# Minibinder mutations against a MerR family regulator

The target is a MerR family transcriptional regulator from Dehalococcoides mccartyi.

Target sequence: MSSEKTGEQEKTRGPNNFTMAIAVKLTGVDPYRIRKYEEGGLLTPERTEGHQRLFSEKDIEIIKQAAKLEDEGINVEGIKAILAMRRGERK

Starting binder sequence: DAEREFRRFQRGMRHVLRDARILLRGIRREARRDGGRDRRELRRKLRRLRNESLDMIQDIADYYLEELRDYPELRREVRRIARDAKREVRRETQ

Computed backbone of the complex, before any changes:
Amino acid sequence: MSSEKTGEQEKTRGPNNFTMAIAVKLTGVDPYRIRKYEEGGLLTPERTEGHQRLFSEKDIEIIKQAAKLEDEGINVEGIKAILAMRRGERK
Amino acid sequence: DAEREFRRFQRGMRHVLRDARILLRGIRREARRDGGRDRRELRRKLRRLRNESLDMIQDIADYYLEELRDYPELRREVRRIARDAKREVRRETQ
Repeated sequence: MSSEKTGEQEKTRGPNNFTMAIAVKLTGVDPYRIRKYEEGGLLTPERTEGHQRLFSEKDIEIIKQAAKLEDEGINVEGIKAILAMRRGERK
Repeated sequence: DAEREFRRFQRGMRHVLRDARILLRGIRREARRDGGRDRRELRRKLRRLRNESLDMIQDIADYYLEELRDYPELRREVRRIARDAKREVRRETQ
């Protein structure tokens, strides 16, 4: 049922389709924290036919921002609120 | 290095279990305030917590199994620790 998505997304396999392993390398944020941010609703990575997560460049930026705020002691709910305000102001 | 990656795995597992226990206590507190009136909602919340925690454990284990592909002794420990963590989640959410 996802064959159309696979064909089109393979054409766009550039830097906007990062696996978990690449996301960890690009952000320096371990997989537990990244999964926690996803579960908290901060990002919604796409899935392959094999159910692997694919992160976009926007997801990478969210992970970086979330990790910085978490390091400052802000919990996921607070991070979500802050990032939503930033997104509304940074069009 | 492999030892650092393995310790990061161990820390991740501890965090998953701690988060699950915190959420579980919240679910049970809410059910007590409701006086047990909505047992279907309680079971639904417990099932969701279990499934999300099990999925997270496996995702984390899969990442570190690949990072440690050249270290079979550490891979065995990753599998054992993940298996034990899943057993604990199932026990606590039944």

All structures and outcomes are computed rather than measured, so each statement about binding is a prediction drawn from a modeled interface.

## 1. Asp19 to Glu, Tyr64 to Ala

Mutating binder Asp19 to Glu and Tyr64 to Ala is predicted to diminish binding relative to the starting design, which remains the baseline. Asp19, on helix 1, hydrogen-bonds to target Tyr32, while Tyr64, on helix 2, rests against target Pro31. The candidate has no reliable pose. A longer acid may misplace the hydrogen bond, or alanine may fall short of the proline.

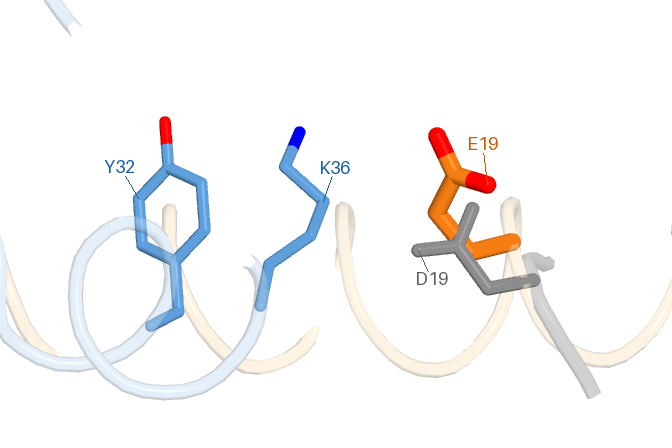
Binder Asp19 to Glu, with the old side chain in gray, the new one in orange, and target Tyr32 and Lys36 in blue. Each close-up shows one of several predicted models, with close polar atoms joined by dashes; the text goes by what most predictions agree on, which may be fewer bonds.

## 2. Ile60 to Tyr, Tyr63 to Val

Together, Ile60 to Tyr and Tyr63 to Val are predicted to diminish binding sharply. On binder helix 2, Ile60 contacts target Tyr32, and Tyr63 covers target Met20, Ala21, Val24 and Pro31. The new contacts are uncertain, but one site may become crowded while the other loses hydrophobic cover.

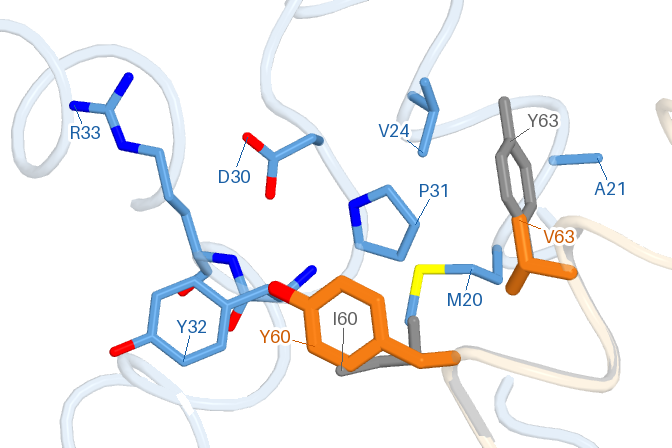
Ile60 to Tyr and Tyr63 to Val, overlaid on the baseline pose near target Met20, Val24, Pro31 and Tyr32.

## 3. Asp59 to Ile

Changing Asp59 to Ile on binder helix 2 is predicted to diminish binding. The aspartate forms salt bridges with target Arg35 and Arg53. No dependable pose emerges with isoleucine, whose inability to pair with these positive charges is a likely cause of the loss.

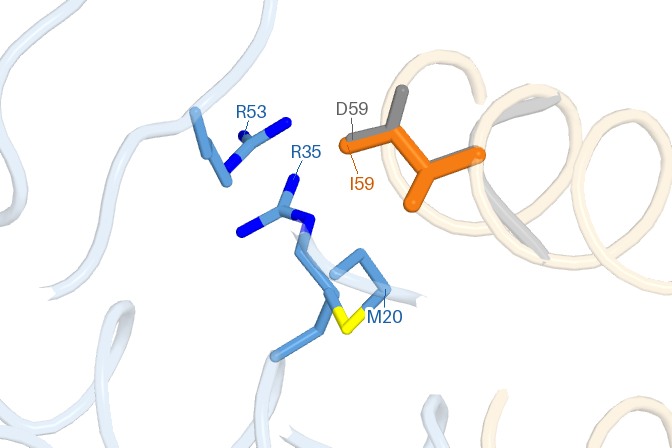
Asp59 to Ile, overlaid on the baseline pose beside target Met20, Arg35 and Arg53.

## 4. Ile60 to Tyr

On its own, Ile60 to Tyr is predicted to diminish binding greatly. The candidate cannot be placed with confidence, but a bulky ring probably fits poorly where isoleucine meets target Tyr32. This mutation could suffice to explain candidate 2, though that does not show that Tyr63 to Val is harmless.

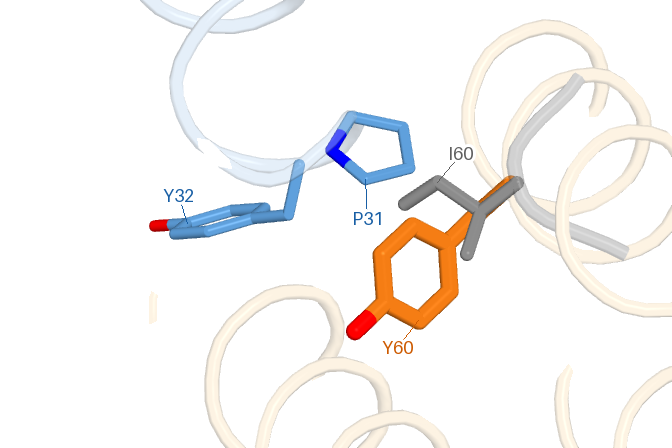
Ile60 to Tyr, overlaid on the baseline pose with target Pro31 and Tyr32.

## 5. Asp55 to Trp, Asp59 to Glu

This candidate pairs Asp55 to Trp with Asp59 to Glu, a combination predicted to diminish binding. Both binder aspartates form salt bridges with target Arg35 and Arg53, and the contacts of their replacements are unresolved. Tryptophan trades a charge for bulk, while glutamate extends the other charge farther from the helix. Either could disturb the pairing.

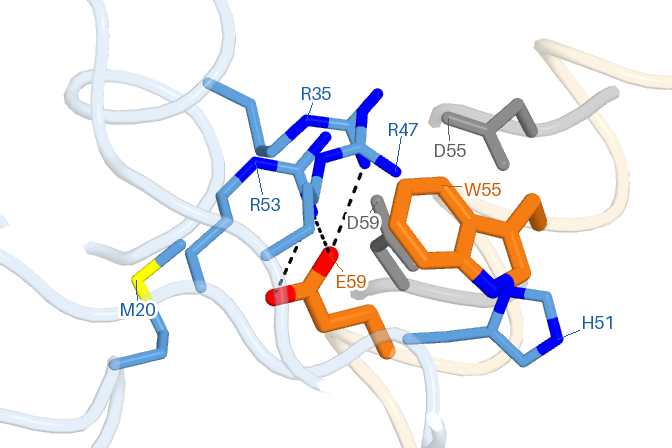
Asp55 to Trp and Asp59 to Glu near target Arg35, Arg47 and Arg53.

## 6. Glu52 to Gln, Tyr63 to Asn

Glu52 to Gln and Tyr63 to Asn are jointly predicted to diminish binding steeply. Binder Glu52 lies near target Glu39, so a neutral amide should ease repulsion. Small, polar asparagine, however, seems a poor match for the hydrophobic patch under binder Tyr63. That cost may dominate, although there is no reliable pose to support the inference.

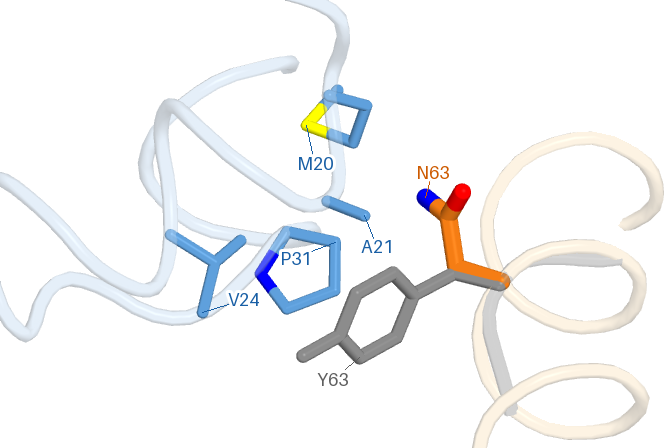
Tyr63 to Asn, overlaid on the baseline pose against target Met20, Ala21, Val24 and Pro31.

## 7. Tyr64 to Gln

The single mutation Tyr64 to Gln is predicted to diminish binding. The binder's tyrosine lies against target Pro31, and aromatic rings generally make good partners for proline. Glutamine's placement is uncertain, but its flexible, polar side chain probably cannot supply the same surface.

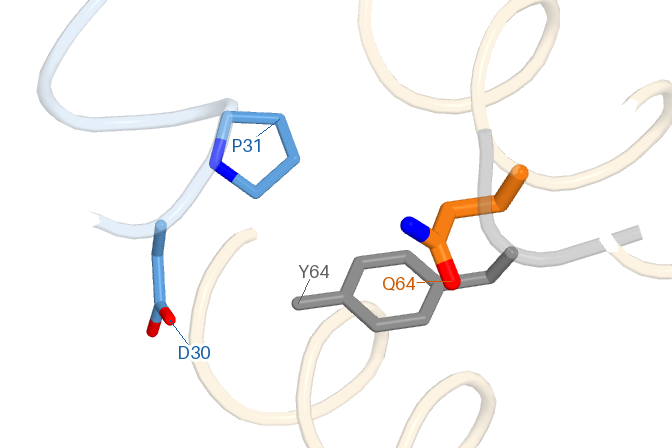
Tyr64 to Gln beside target Asp30 and Pro31.

## 8. Met56 to Asp, Tyr63 to Val, Tyr64 to Ser

Combining Met56 to Asp, Tyr63 to Val and Tyr64 to Ser is predicted to diminish binding severely. Binder Met56 touches target Tyr32, Arg35 and Glu39, and both binder tyrosines reach target Pro31. No trustworthy pose results. Shrinking all three side chains probably strips much of the packing from helix 2, though their shares cannot be separated.

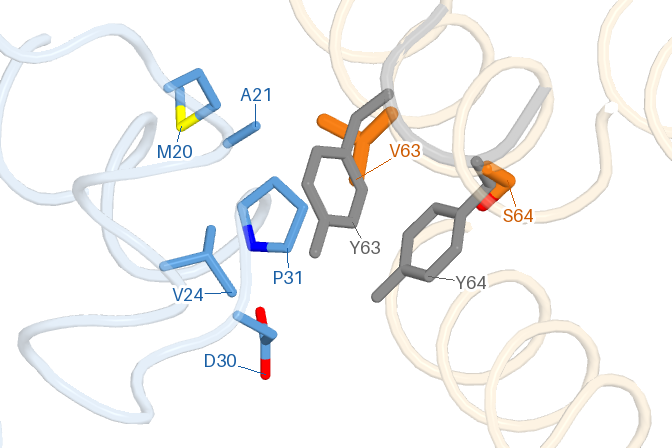
Tyr63 to Val and Tyr64 to Ser, overlaid on the baseline pose near target Met20, Val24 and Pro31.

## 9. Met56 to Glu

Mutation of Met56 to Glu is predicted to diminish binding, leaving the starting design as the baseline. The new geometry is unclear. Glutamate would replace a nonpolar contact with target Tyr32 and bring a negative charge near target Glu39, costs that may outweigh any attraction to target Arg35.

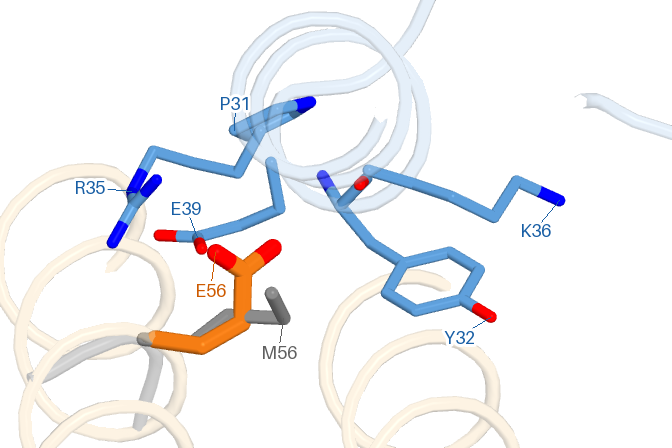
Met56 to Glu, overlaid on the baseline pose among target Tyr32, Arg35, Lys36 and Glu39.

## 10. Gly12 to Ser, Glu67 to Gln

Gly12 to Ser and Glu67 to Gln are together predicted to boost binding, and both enter the baseline. On binder helix 1, glycine only grazes target Tyr32, whereas serine hydrogen-bonds to target Asp30. Binder position 67, on helix 2, has no persistent target contact before or after.

The pose also shifts. Binder Asp19 gains packing with target Tyr32 and a salt bridge to target Arg35, and binder Met56 reaches target Pro31. Binder Glu52 escapes its like-charge contact with target Glu39, while binder Asp55 loses both salt bridges. The new hydrogen bond plausibly helps, but neither mutation is tested alone.

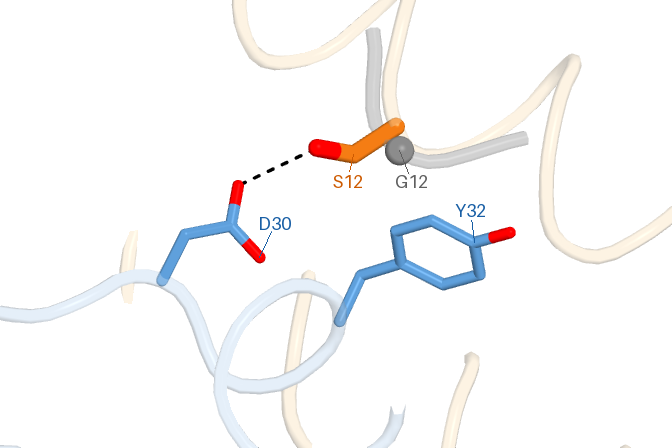
Gly12 to Ser with target Asp30 and Tyr32.

## 11. Asp19 to Asn, Tyr64 to Phe

Against the new baseline, Asp19 to Asn with Tyr64 to Phe is predicted to diminish binding strongly. Binder Asp19 engages target Tyr32 and Arg35, and binder Tyr64 now touches and hydrogen-bonds to target Asp30. The candidate lacks a dependable pose. Since both replacements roughly preserve shape, the missing charge, the missing hydroxyl or both may be responsible.

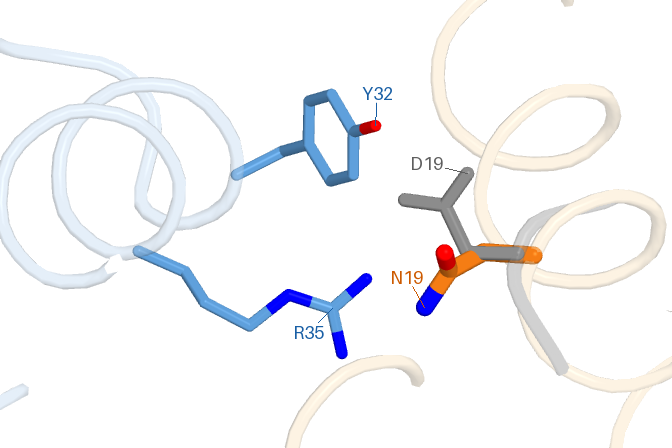
Asp19 to Asn, overlaid on the baseline pose beside target Tyr32 and Arg35.

## 12. Asp55 to Glu, Asp59 to Ile

Introducing Asp55 to Glu and Asp59 to Ile is predicted to diminish binding by a wide margin. Binder position 55 goes from hydrogen-bonding with target Gln52 to simply resting against it. Isoleucine keeps the contacts with target Met20 and Pro31 that binder Asp59 makes in this baseline. Elsewhere, binder Met56 and Ile60 both lose their packing against target Tyr32, which may explain much of the decline.

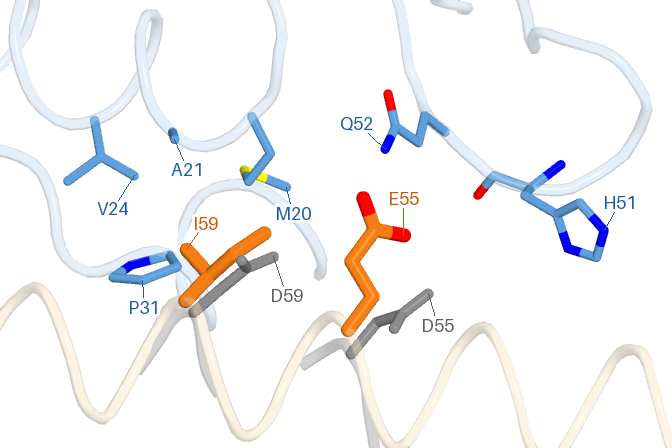
Asp55 to Glu and Asp59 to Ile near target Met20, Pro31 and Gln52.

## 13. Arg18 to Met, Glu52 to Asp, Tyr63 to Val

Here Arg18 to Met, Glu52 to Asp and Tyr63 to Val come together, and the set is predicted to diminish binding. Binder position 18, on helix 1, loses a faint contact with target Tyr32, and position 52 brushes target Arg35 instead of Arg47. Binder Tyr63 spans target Val24 and Gly28 through Pro31, hydrogen-bonding to the backbone of that glycine. Valine contacts target Met20, Ala21, Val24 and Pro31 but cannot make this bond.

In the shifted pose, target Arg35 pairs with binder Asp55 and Asp59 instead of Asp19, and Asp59 also pairs with target Arg53. Binder Met56 and Asp59 leave target Pro31. The new salt bridges may only partly offset the losses.

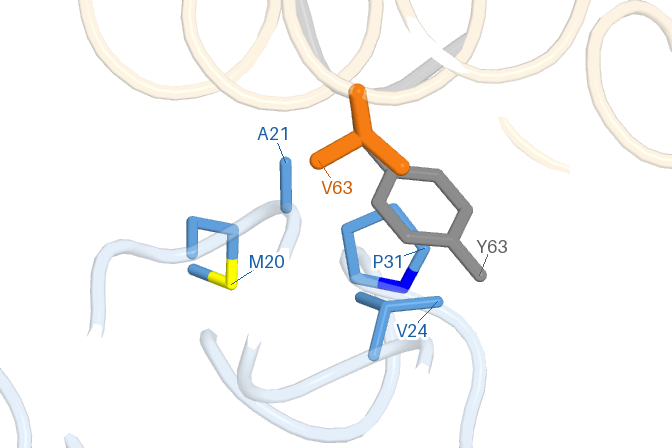
Tyr63 to Val near target Met20, Ala21, Val24 and Pro31, with the baseline binder overlaid on the new pose.

## 14. Asp19 to Glu, Ile60 to Glu, Tyr64 to Arg

Asp19 to Glu, Ile60 to Glu and Tyr64 to Arg are collectively predicted to diminish binding greatly. Without a reliable pose, the cause is tentative. A charge at binder position 60 probably suits target Tyr32 less well than isoleucine does, and a longer acid at 19 may misalign with target Tyr32 and Arg35. Arginine could pair with target Asp30, but it gives up the aromatic ring.

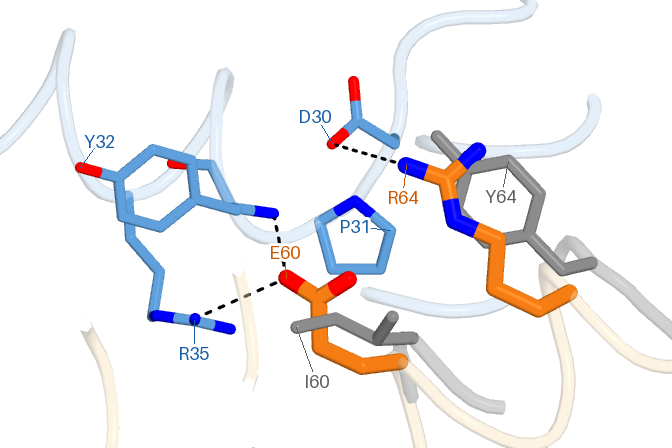
Ile60 to Glu and Tyr64 to Arg with target Asp30, Pro31, Tyr32 and Arg35.

## 15. Ser12 to Gln, Asp55 to Tyr, Met56 to Glu

Changing Ser12 to Gln, Asp55 to Tyr and Met56 to Glu is predicted to diminish binding sharply. Binder Ser12 and Asp55 hydrogen-bond to target Asp30 and Gln52, respectively, and binder Met56 lies against target Pro31, Tyr32 and Arg35. The new contacts are undetermined. Glutamate at 56 is already unfavorable in candidate 9, and the two larger side chains may also disrupt the hydrogen bonds.

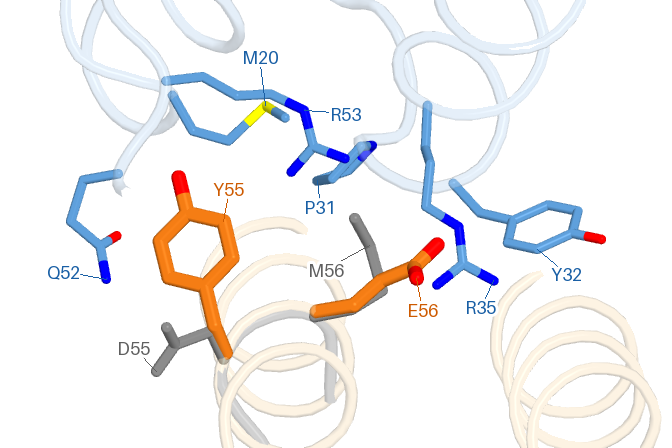
Asp55 to Tyr and Met56 to Glu, overlaid on the baseline pose near target Pro31, Tyr32, Arg35 and Gln52.

## 16. His15 to Asn

On binder helix 1, His15 to Asn is predicted to boost binding, and it joins the baseline. Both side chains sit against target Tyr32, so the contacts do not explain the gain.

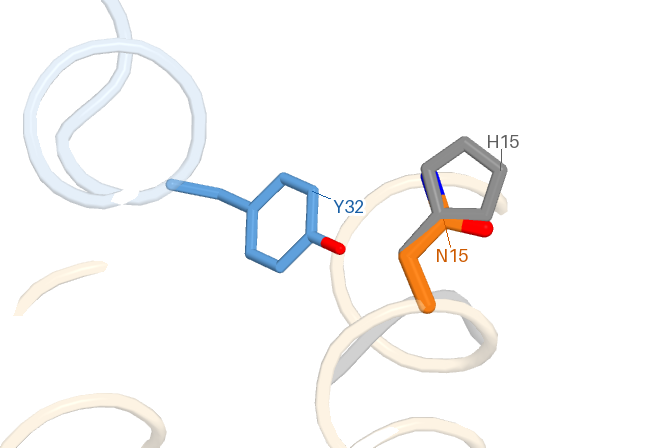
His15 to Asn beside target Tyr32.

## 17. Glu52 to Gln, Asp55 to Ser, Glu77 to Arg

The combination of Glu52 to Gln, Asp55 to Ser and Glu77 to Arg is predicted to boost binding, and all three are carried forward. Binder position 52 moves from skimming target Arg47 to packing against target Glu39, where a neutral amide should avoid repulsion. Binder position 55 switches its hydrogen bond from target Gln52 to target Arg35. Position 77, on binder helix 3, makes no lasting target contact in either form.

As the pose shifts, binder Asp59 regains salt bridges with target Arg35 and Arg53. Binder Ser12 loses its hydrogen bond to target Asp30, and binder Asp19 loses salt bridges to target Arg35 and Lys36. Better charge matching along helix 2 may underlie the gain, but no single mutation can be credited.

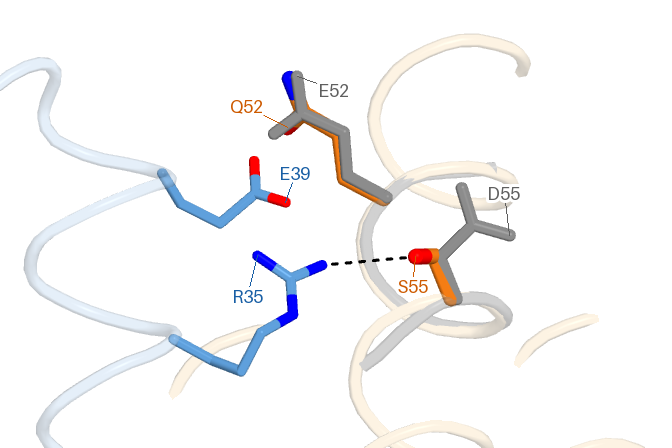
Glu52 to Gln and Asp55 to Ser near target Arg35 and Glu39, with the previous binder overlaid on the new pose.

## 18. Met56 to Leu, Tyr64 to Gln

Pairing Met56 to Leu with Tyr64 to Gln is predicted to diminish binding severely, so the baseline stands. Binder Met56 lies across target Tyr32, Arg35 and Lys36, and binder Tyr64 meets target Pro31. The candidate has no well-defined pose. Glutamine at 64 is unfavorable alone in candidate 7, and branched leucine may add a cost by fitting less readily than flexible methionine.

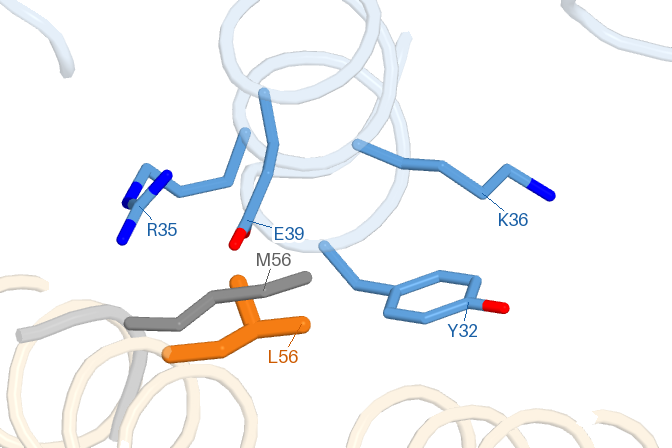
Met56 to Leu among target Tyr32, Arg35, Lys36 and Glu39.

## The resulting design and the target's preferences

Candidate 17 is the best overall, with far stronger predicted binding than the start and a confidently modeled interface. It carries Gly12 to Ser, His15 to Asn, Glu52 to Gln, Asp55 to Ser, Glu67 to Gln and Glu77 to Arg.

Final binder sequence: DAEREFRRFQRSMRNVLRDARILLRGIRREARRDGGRDRRELRRKLRRLRNQSLSMIQDIADYYLEQLRDYPELRRRVRRIARDAKREVRRETQ

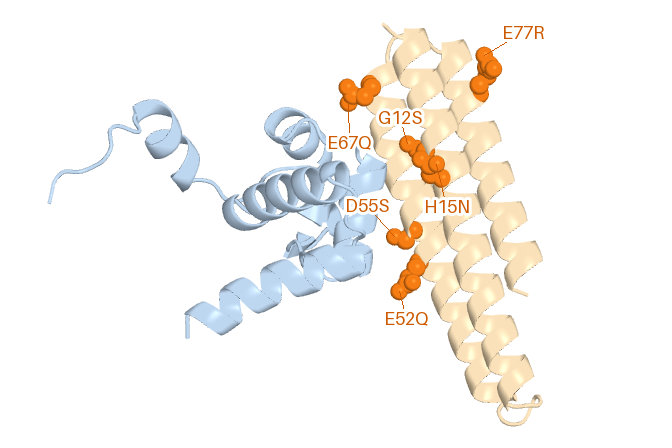
The final complex, with the target in pale blue, the binder in pale orange and side chains that differ from the start as orange spheres.

The predictions favor a binder that surrounds target Tyr32 from two helices, using Asn15, Val16 and a hydrogen-bonding Asp19 on one, and nonpolar Met56 and Ile60 on the other. They also favor tyrosines at binder positions 63 and 64, which between them cover target Ala21, Val24 and Pro31. At the charged part of the site, the preferred arrangement is a short acid at binder position 59 for target Arg35 and Arg53, a small hydrogen-bonding residue at 55, and a neutral amide at 52 beside target Glu39. Support for those last two, as for binder Ser12, Gln67 and Arg77, comes only from combined mutations.

The predictions weigh against an acid at binder position 56, isoleucine at 59, a bulky ring at 60 and glutamine at 64. Every candidate that replaces binder Asp19 or Tyr63 also fares worse, though always alongside other mutations, so keeping both is the cautious choice.